The starting design is an antibody Fv set against a bacterial DUF4325 domain-containing protein, with its heavy chain over the target's loops and its light chain reaching across to the neighbouring helices. All structures and effects on binding described here come from computation rather than experiment.

Target: MDEVKKSVYQIVGNPVCVEADDGMKVYAVLKEFLDHNQTVSLSFLNVEMLTSAFLNTAIGLLYKDYPEEIIKRYVKLEDMQPTDAELLKRVVNTAKLYYKDPERMKKSVKAILGEE

Starting design: VH: DVQLQESGPSLVKPSQTLSLTCSVTGDSVSSTVWSWIRKFPGNRLEYMGYVSSIGSTYYNPSLKSRISITRDTSKNQYYLDLNSVTTEDTATYYCANKGFDYWGQGTLVTVSA VL: DIVLTQSPATLSVTPGNSVSLSCRASQSIFEDLHWYQQKSHESPRLLIKYADTLESGIPSRFSGSGSGTDFTLSINSVETEDFGMYFCQQTYNRFFTFGGGTKLEIK

A model of the two together, with the target as the first chain:
Amino acid sequence: MDEVKKSVYQIVGNPVCVEADDGMKVYAVLKEFLDHNQTVSLSFLNVEMLTSAFLNTAIGLLYKDYPEEIIKRYVKLEDMQPTDAELLKRVVNTAKLYYKDPERMKKSVKAILGEE
Amino acid sequence: DVQLQESGPSLVKPSQTLSLTCSVTGDSVSSTVWSWIRKFPGNRLEYMGYVSSIGSTYYNPSLKSRISITRDTSKNQYYLDLNSVTTEDTATYYCANKGFDYWGQGTLVTVSA
Amino acid sequence: DIVLTQSPATLSVTPGNSVSLSCRASQSIFEDLHWYQQKSHESPRLLIKYADTLESGIPSRFSGSGSGTDFTLSINSVETEDFGMYFCQQTYNRFFTFGGGTKLEIK
Repeated sequence: MDEVKKSVYQIVGNPVCVEADDGMKVYAVLKEFLDHNQTVSLSFLNVEMLTSAFLNTAIGLLYKDYPEEIIKRYVKLEDMQPTDAELLKRVVNTAKLYYKDPERMKKSVKAILGEE
Repeated sequence: DVQLQESGPSLVKPSQTLSLTCSVTGDSVSSTVWSWIRKFPGNRLEYMGYVSSIGSTYYNPSLKSRISITRDTSKNQYYLDLNSVTTEDTATYYCANKGFDYWGQGTLVTVSA
Repeated sequence: DIVLTQSPATLSVTPGNSVSLSCRASQSIFEDLHWYQQKSHESPRLLIKYADTLESGIPSRFSGSGSGTDFTLSINSVETEDFGMYFCQQTYNRFFTFGGGTKLEIK
């Protein structure tokens, strides 16, 4: 009962999720949960089309701002079709590589702790 | 086993509306996204747009306000209307599914006086 | 918008030889590039998804590579049935664009 569920379809307002700007709407929702150490379940029910432009900002961008362990702990993904899940896997793997920069991580930790 | 078939007139006069039908079997028009693509003389392909399961659409900006894609779920069909055609709209028109792994056979539409 | 530039426009080859076709994107599209074959009077046929993934039923002499902006379709030991047009397509964002095509013809 205690799980908070959010719908990609409802956040975006369209079953076709193909633009980075729409991905930013999803990112903003997930960021609120992550910043408050709260679990969220994100449902892809009724999402008919996804692109990497959308997923890079909706999900991939989390890997810029949060450690992977935190993302896995608090963000649960549900109701993805197999082909969409494969696309997300490609997006996440690329995001991990792009954001695997020690200096970028140090800056994010400093900002969170107020040292900047 | 998805099959798509285009139908409509093969000749349209300039300034008229080009109207085509895509008939779908083996899948539902209301279950996913369906697309229109055209191939010009000279073999250039142009993605025209799509319609979603709820009737929302996306159109290639090059077609501006001339294009309309609609559907009829009771007939399991979706449609292309292209307004104010010119001879530059002469092309073979295809319908295709979301993954572009199923295409219709294509229908040549000639715009000529 | 994302422009895909294919080269060469025409490629003449003797059957049995190998060829490579190029597709270049005007911005990074990651791996979201697909290759199609279209023979005369036929609909396009999907060959390769996501730069390097061979579609079911496509002969293994076809392969794809690349990421970001530069992509290649390779045909090892071209057969007579391979002649026709080849198109790349991007699906990175909302308006899926096609390249201008490469015509593969018998030398």

Residues are numbered sequentially along each chain, rather than by an antibody convention. The heavy chain meets the target's Asn14, Pro15, Val16, Glu48 and Met49. The light chain's third binding loop, CDR-L3, runs from the target's Val18 and Glu19, past Met49 and Thr51, to helical Ser52, Ala53 and Asn56. Its other loops reach the target's Ser52, Leu87, Arg90 and Thr94.

## Light-chain position 30

The binder with light-chain phenylalanine 30 to glutamate is predicted to outbind the starting design. In CDR-L1, the phenylalanine rests against the target's Thr94, whereas the glutamate hydrogen-bonds to the target's Asn56. A carboxylate is a good acceptor for an asparagine amide, and probably suits this polar patch better than a hydrophobic ring. This variant becomes the working design.

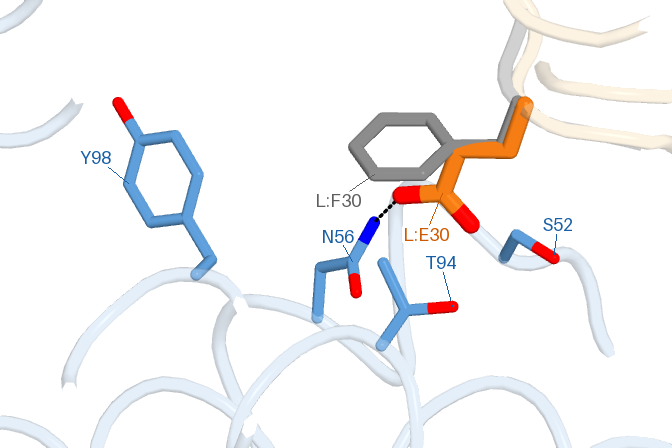
Light-chain phenylalanine 30 to glutamate, with the old side chain in gray, the new one in orange and the target's Ser52, Asn56, Thr94 and Tyr98 in blue. In every panel, a dashed line is a polar contact in that particular model; the description keeps to bonds found in a majority of the models.

## Light-chain position 96

After light-chain phenylalanine 96 to tyrosine, the binder is expected to lose affinity relative to the working design. The phenylalanine, in CDR-L3, lies against the target's Met49, but the tyrosine only grazes Met49 and Thr51. The added hydroxyl may be hard to accommodate in this nonpolar contact. Phenylalanine stays.

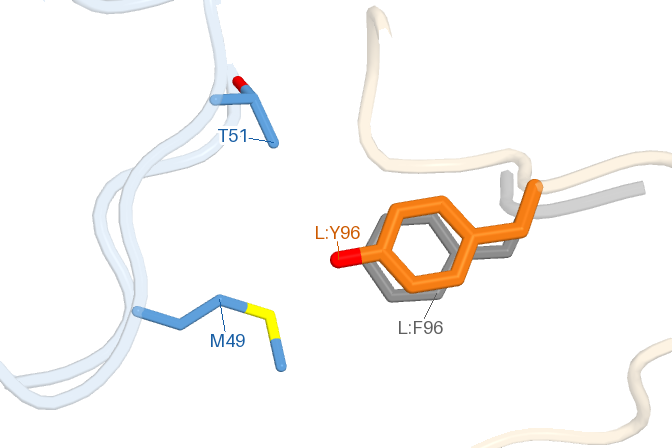
Light-chain phenylalanine 96 to tyrosine, beside the target's Met49 and Thr51.

## Light-chain position 94

The light-chain arginine 94 to valine variant shows reduced binding in the prediction. This CDR-L3 arginine lies along the target's Val18 and Glu19 and forms a salt bridge with the glutamate. Valine keeps only the Val18 contact, being short and uncharged. A new contact between light-chain Asn93 and the target's Ala53 apparently does not compensate, and arginine is retained.

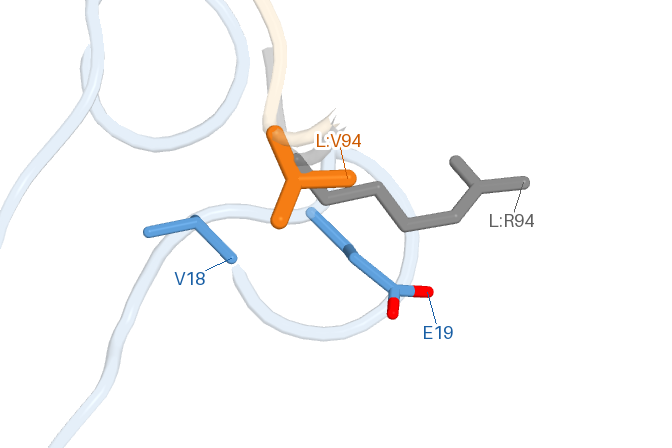
Light-chain arginine 94 to valine, with the target's Val18 and Glu19.

## Light-chain positions 32 and 94

The variant combining light-chain aspartate 32 to threonine and arginine 94 to leucine is predicted to lose a great deal of affinity. In CDR-L1, the hydrogen bond from Asp32 to the target's Ser52 gives way to a glancing approach to Ser52 and Leu87. Leucine, like valine, holds the target's Val18 but lets go of Glu19.

Elsewhere, heavy-chain Lys98 leaves the target's Met49 and pairs with its Asp84, while light-chain Glu31 pairs with its Arg90. These salt bridges do not rescue the variant. Either substitution could contribute to the loss, and neither is kept.

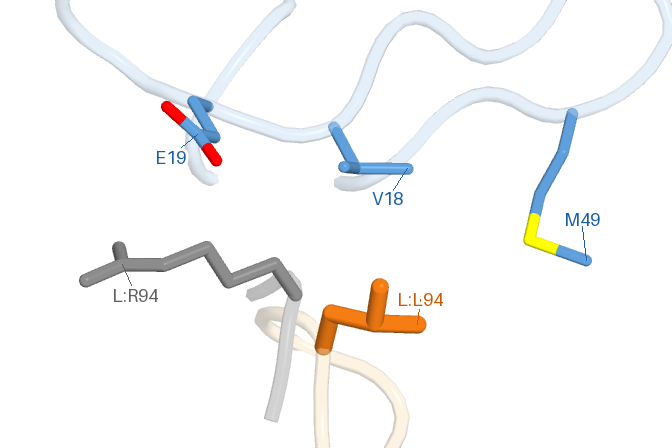
Light-chain arginine 94 to leucine, with the target's Val18, Glu19 and Met49.

## Heavy-chain position 58

Introduced into the working design, heavy-chain tyrosine 58 to proline is a predicted improvement for binding. Neither residue at this CDR-H2 position holds a lasting contact with the target, so the effect is presumably indirect. Heavy-chain Thr32 now hydrogen-bonds to the backbone of the target's Glu48, heavy-chain Tyr50 reaches its Met49, and heavy-chain Lys98 bridges to its Asp84. Proline restricts the backbone and may help seat the surrounding loops. It is carried forward.

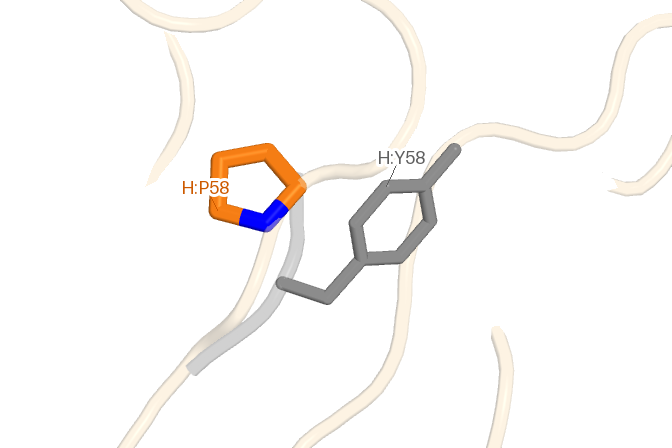
Heavy-chain tyrosine 58 to proline, with no target residue near enough to be drawn.

## Light-chain position 92

Taken alone, light-chain tyrosine 92 to serine is predicted to make the binder grip less tightly than the working design. This CDR-L3 tyrosine covers the target's Ser52 and Ala53, bonds to both through the backbone, and hydrogen-bonds to Asn56. Serine preserves only the backbone bond with Ala53. It seems too small to cover this part of the helix, and tyrosine stays.

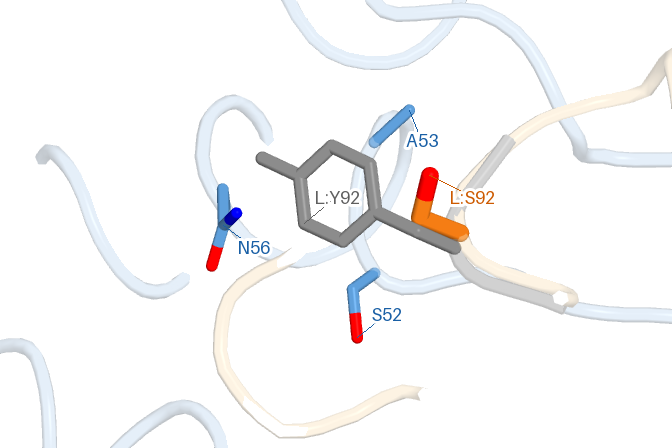
Light-chain tyrosine 92 to serine, facing the target's Ser52, Ala53 and Asn56.

## Light-chain positions 92 and 94

The binder with light-chain tyrosine 92 to phenylalanine and arginine 94 to lysine is predicted to outbind the working design. Phenylalanine gives up the hydrogen bonds to the target's Asn56 and Ser52, but keeps the ring over Ser52 and Ala53 and the backbone bond with Ala53. The tyrosine hydroxyl therefore looks dispensable in this setting.

In the proline-containing working design, light-chain Arg94 touches the target's Val18 and Glu19 without forming a salt bridge. Lysine keeps those contacts and restores the bridge. The gain belongs to the pair, as neither is tried separately, and both are carried forward.

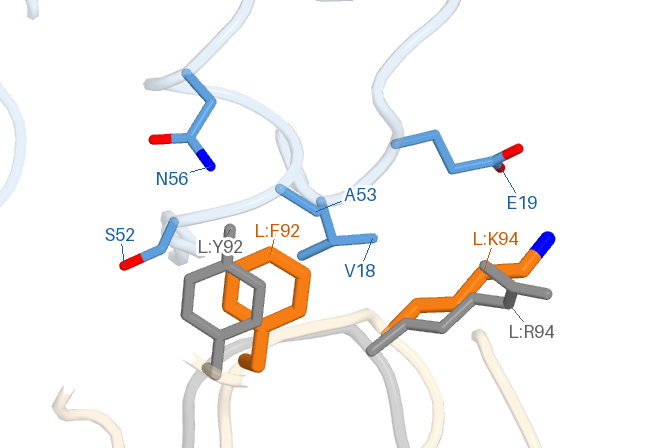
Light-chain tyrosine 92 to phenylalanine and arginine 94 to lysine, with the target's Val18, Glu19, Ser52, Ala53 and Asn56.

## Light-chain positions 30 and 53

After light-chain glutamate 30 to glycine and threonine 53 to histidine, the binder is expected to have lower affinity than the working design. Glu30 by now both bonds to the target's Asn56 and touches its Thr94, and glycine does neither. In CDR-L2, Thr53 hydrogen-bonds to the target's Arg90, which histidine merely brushes. Either loss could matter, and the pair is set aside.

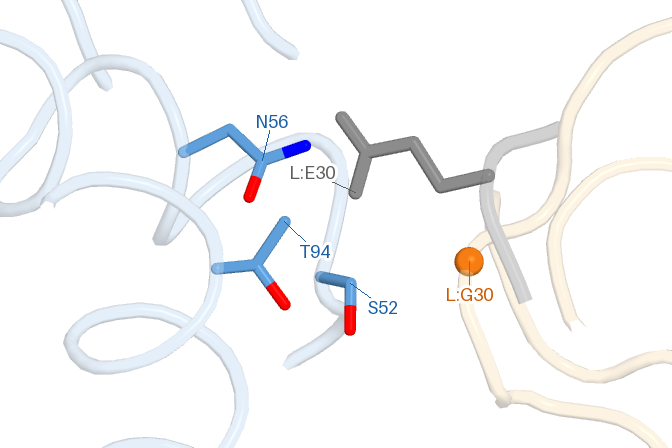
Light-chain glutamate 30 to glycine, near the target's Ser52, Asn56 and Thr94.

## Heavy-chain position 31 and light-chain position 50

The variant with heavy-chain serine 31 to lysine and light-chain tyrosine 50 to tryptophan shows essentially unchanged binding in the prediction. In CDR-H1, the serine has no persistent target contact, and lysine only skims the target's Glu48 without forming a salt bridge. In CDR-L2, tryptophan lies against the target's Leu87 and Arg90 as tyrosine does, suggesting that either ring can serve. Heavy-chain Tyr50 meanwhile loses touch with the target's Met49. The working design is unchanged.

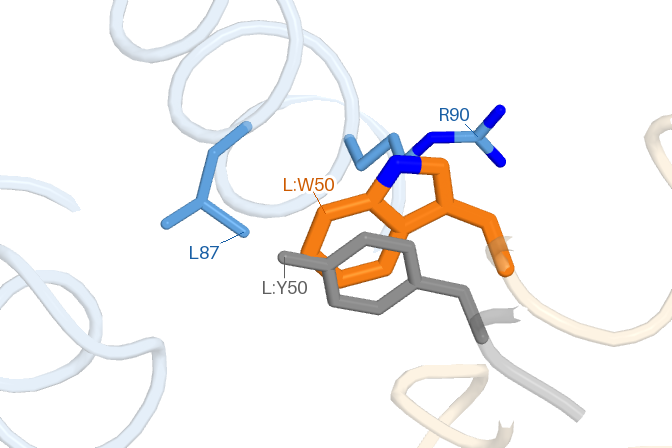
Light-chain tyrosine 50 to tryptophan, against the target's Leu87 and Arg90.

## Light-chain positions 50 and 92

The variant with light-chain tyrosine 50 to glycine and phenylalanine 92 to leucine is predicted to lose much affinity for the target. Glycine abandons the target's Leu87 and Arg90, and the hydrogen bond from light-chain Thr53 to Arg90 goes too. Leucine keeps the backbone bond with the target's Ala53 and adds one to Thr51, but no longer covers Ser52 and Ala53. Removing both rings probably strips too much packing from the helices, though their shares cannot be separated. Both rings stay.

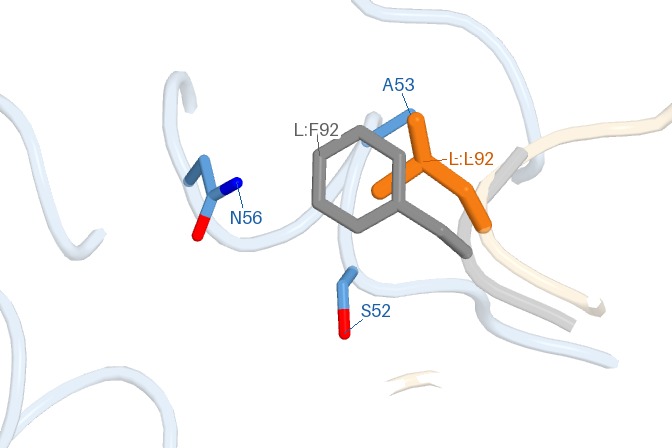
Light-chain phenylalanine 92 to leucine, with the target's Ser52, Ala53 and Asn56.

## Heavy-chain position 58 again

Introduced into the working design, heavy-chain proline 58 to glutamate is a predicted setback for binding. Where proline makes no lasting contact, glutamate puts a negative charge near the target's Glu19, and the two probably repel.

The wider interface shifts as well. Heavy-chain Tyr50 loses the target's Met49, heavy-chain Lys98 its Asp84, and light-chain Thr53 its Arg90. In exchange, heavy-chain Ile54 and Ser56 reach the target's Tyr9 and Asn14, respectively, and light-chain Asn93 reaches its Ala53, apparently to too little effect. Proline is retained.

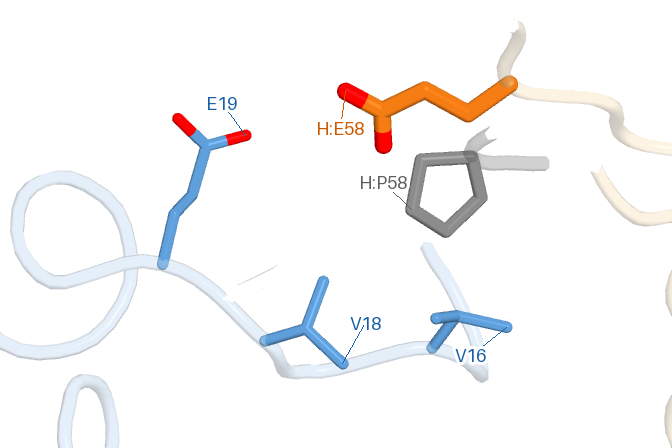
Heavy-chain proline 58 to glutamate, near the target's Val16, Val18 and Glu19.

## Light-chain position 96 again

Taken alone, the light-chain phenylalanine 96 to methionine variant is predicted to bind about as tightly as the working design. Methionine nestles against the target's Met49 as phenylalanine does. Together with the tyrosine result, this suggests that nonpolar character matters more here than a ring. With nothing gained, phenylalanine stays.

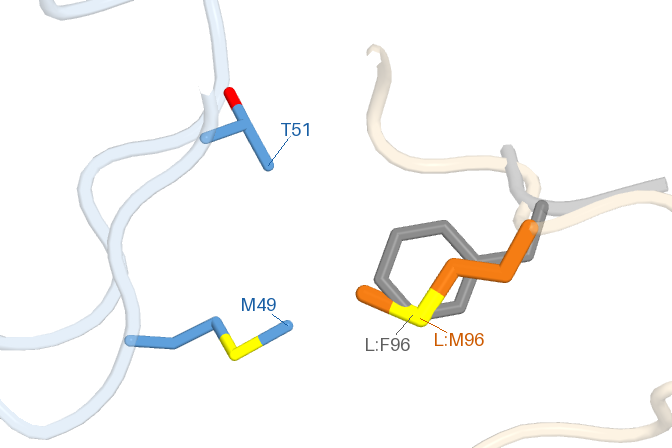
Light-chain phenylalanine 96 to methionine, beside the target's Met49 and Thr51.

## Heavy-chain positions 32 and 53

The binder with heavy-chain threonine 32 to isoleucine and serine 53 to arginine is predicted to underperform the working design. Thr32, in CDR-H1, now only lightly touches the target's Glu48, and isoleucine loses even that. Ser53, in CDR-H2, bonds to Glu48 through both backbone and side chain, while arginine keeps only the backbone bond. Despite its positive charge, it forms no salt bridge, so a short hydroxyl may simply fit better. The substitutions are tested only together, and neither is kept.

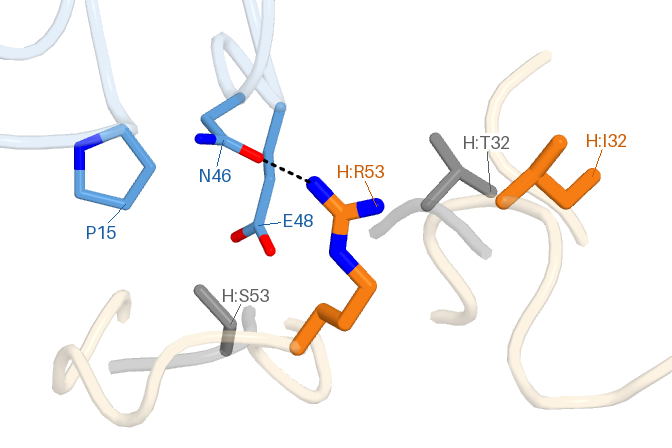
Heavy-chain threonine 32 to isoleucine and serine 53 to arginine, with the target's Pro15, Asn46 and Glu48.

## Heavy-chain positions 52 and 58

After heavy-chain serine 52 to alanine and proline 58 to tyrosine, the binder is expected to show a large loss in affinity. In CDR-H2, serine only skirts the target's Val16 and Glu48, whereas alanine sits against Glu48. Neither residue at position 58 holds on to the target, so the contacts do not explain the drop. Undoing the earlier proline substitution plausibly contributes, but alanine may too. Both changes are discarded.

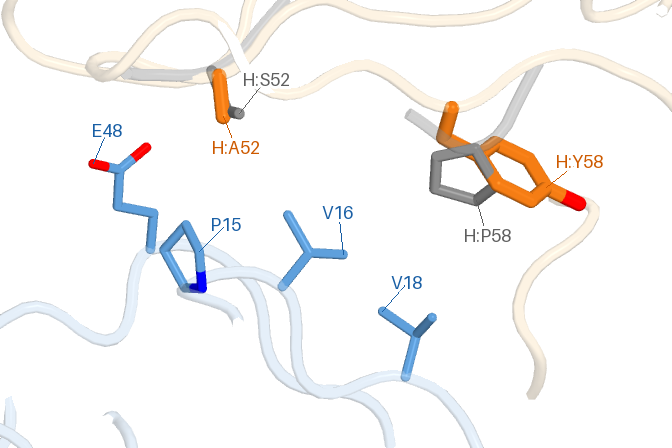
Heavy-chain serine 52 to alanine and proline 58 to tyrosine, with the target's Pro15, Val16, Val18 and Glu48.

## Light-chain position 32

The light-chain aspartate 32 to serine variant shows reduced binding in the prediction. Serine still hydrogen-bonds to the target's Ser52, and light-chain Asp52 gains a salt bridge with the target's Arg90, so the contacts offer no clear explanation. A charged acceptor may make the stronger bond, which would also fit the earlier threonine variant. Aspartate stays.

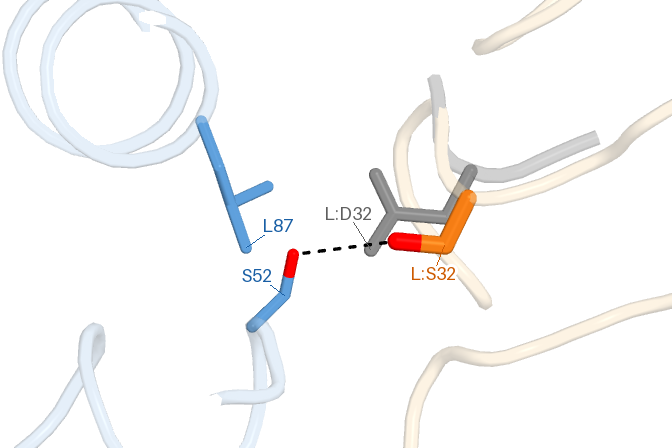
Light-chain aspartate 32 to serine, near the target's Ser52 and Leu87.

## The resulting design

The best design carries heavy-chain tyrosine 58 to proline, together with light-chain phenylalanine 30 to glutamate, tyrosine 92 to phenylalanine and arginine 94 to lysine. It is predicted to bind far better than the starting design, and its interface is modelled with confidence.

Final design: VH: DVQLQESGPSLVKPSQTLSLTCSVTGDSVSSTVWSWIRKFPGNRLEYMGYVSSIGSTPYNPSLKSRISITRDTSKNQYYLDLNSVTTEDTATYYCANKGFDYWGQGTLVTVSA VL: DIVLTQSPATLSVTPGNSVSLSCRASQSIEEDLHWYQQKSHESPRLLIKYADTLESGIPSRFSGSGSGTDFTLSINSVETEDFGMYFCQQTFNKFFTFGGGTKLEIK

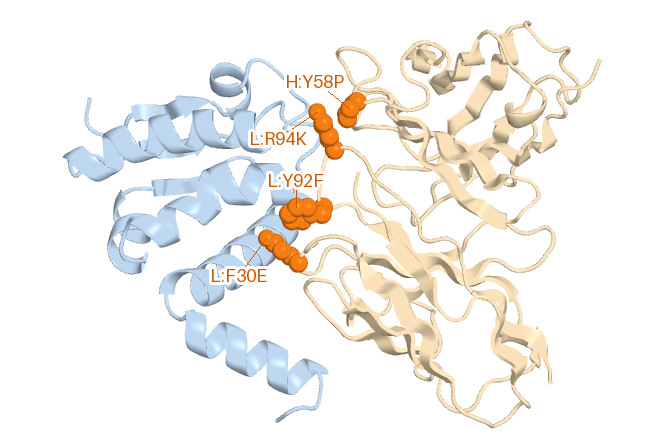
The whole final complex, with the target in pale blue, the binder in pale orange and the side chains that differ from the start as orange spheres.

## What this target wants

Along the target's helices, the predictions favor aromatic rings flanked by polar groups. Light-chain Phe92 covers the target's Ser52 and Ala53, and light-chain Tyr50 covers its Leu87 and Arg90, where tryptophan also appears tolerated. Around them, acidic light-chain Glu30, Glu31 and Asp32 engage the target's Asn56, Arg90 and Ser52, respectively, and light-chain Thr53 also bonds to Arg90.

Over the target's loops, they favor a long, positive side chain at light-chain 94 for Val18 and Glu19, and nonpolar phenylalanine or methionine at light-chain 96 for Met49. Heavy-chain Ser53 and Lys98 hold the target's Glu48, with the lysine also reaching Asp84, while heavy-chain Val33, Tyr50 and Ile54 supply packing around its Met49, Val16 and Pro15. Proline is preferred at heavy-chain 58, although it makes no lasting contact itself.

The predictions argue against shrinking the light-chain rings at 50 and 92, adding a hydroxyl at light-chain 96, removing the charge at light-chain 32 or 94, and placing an acid near the target's Glu19. They also suggest that a new salt bridge is not enough by itself, since several variants gain one and are still expected to bind less well.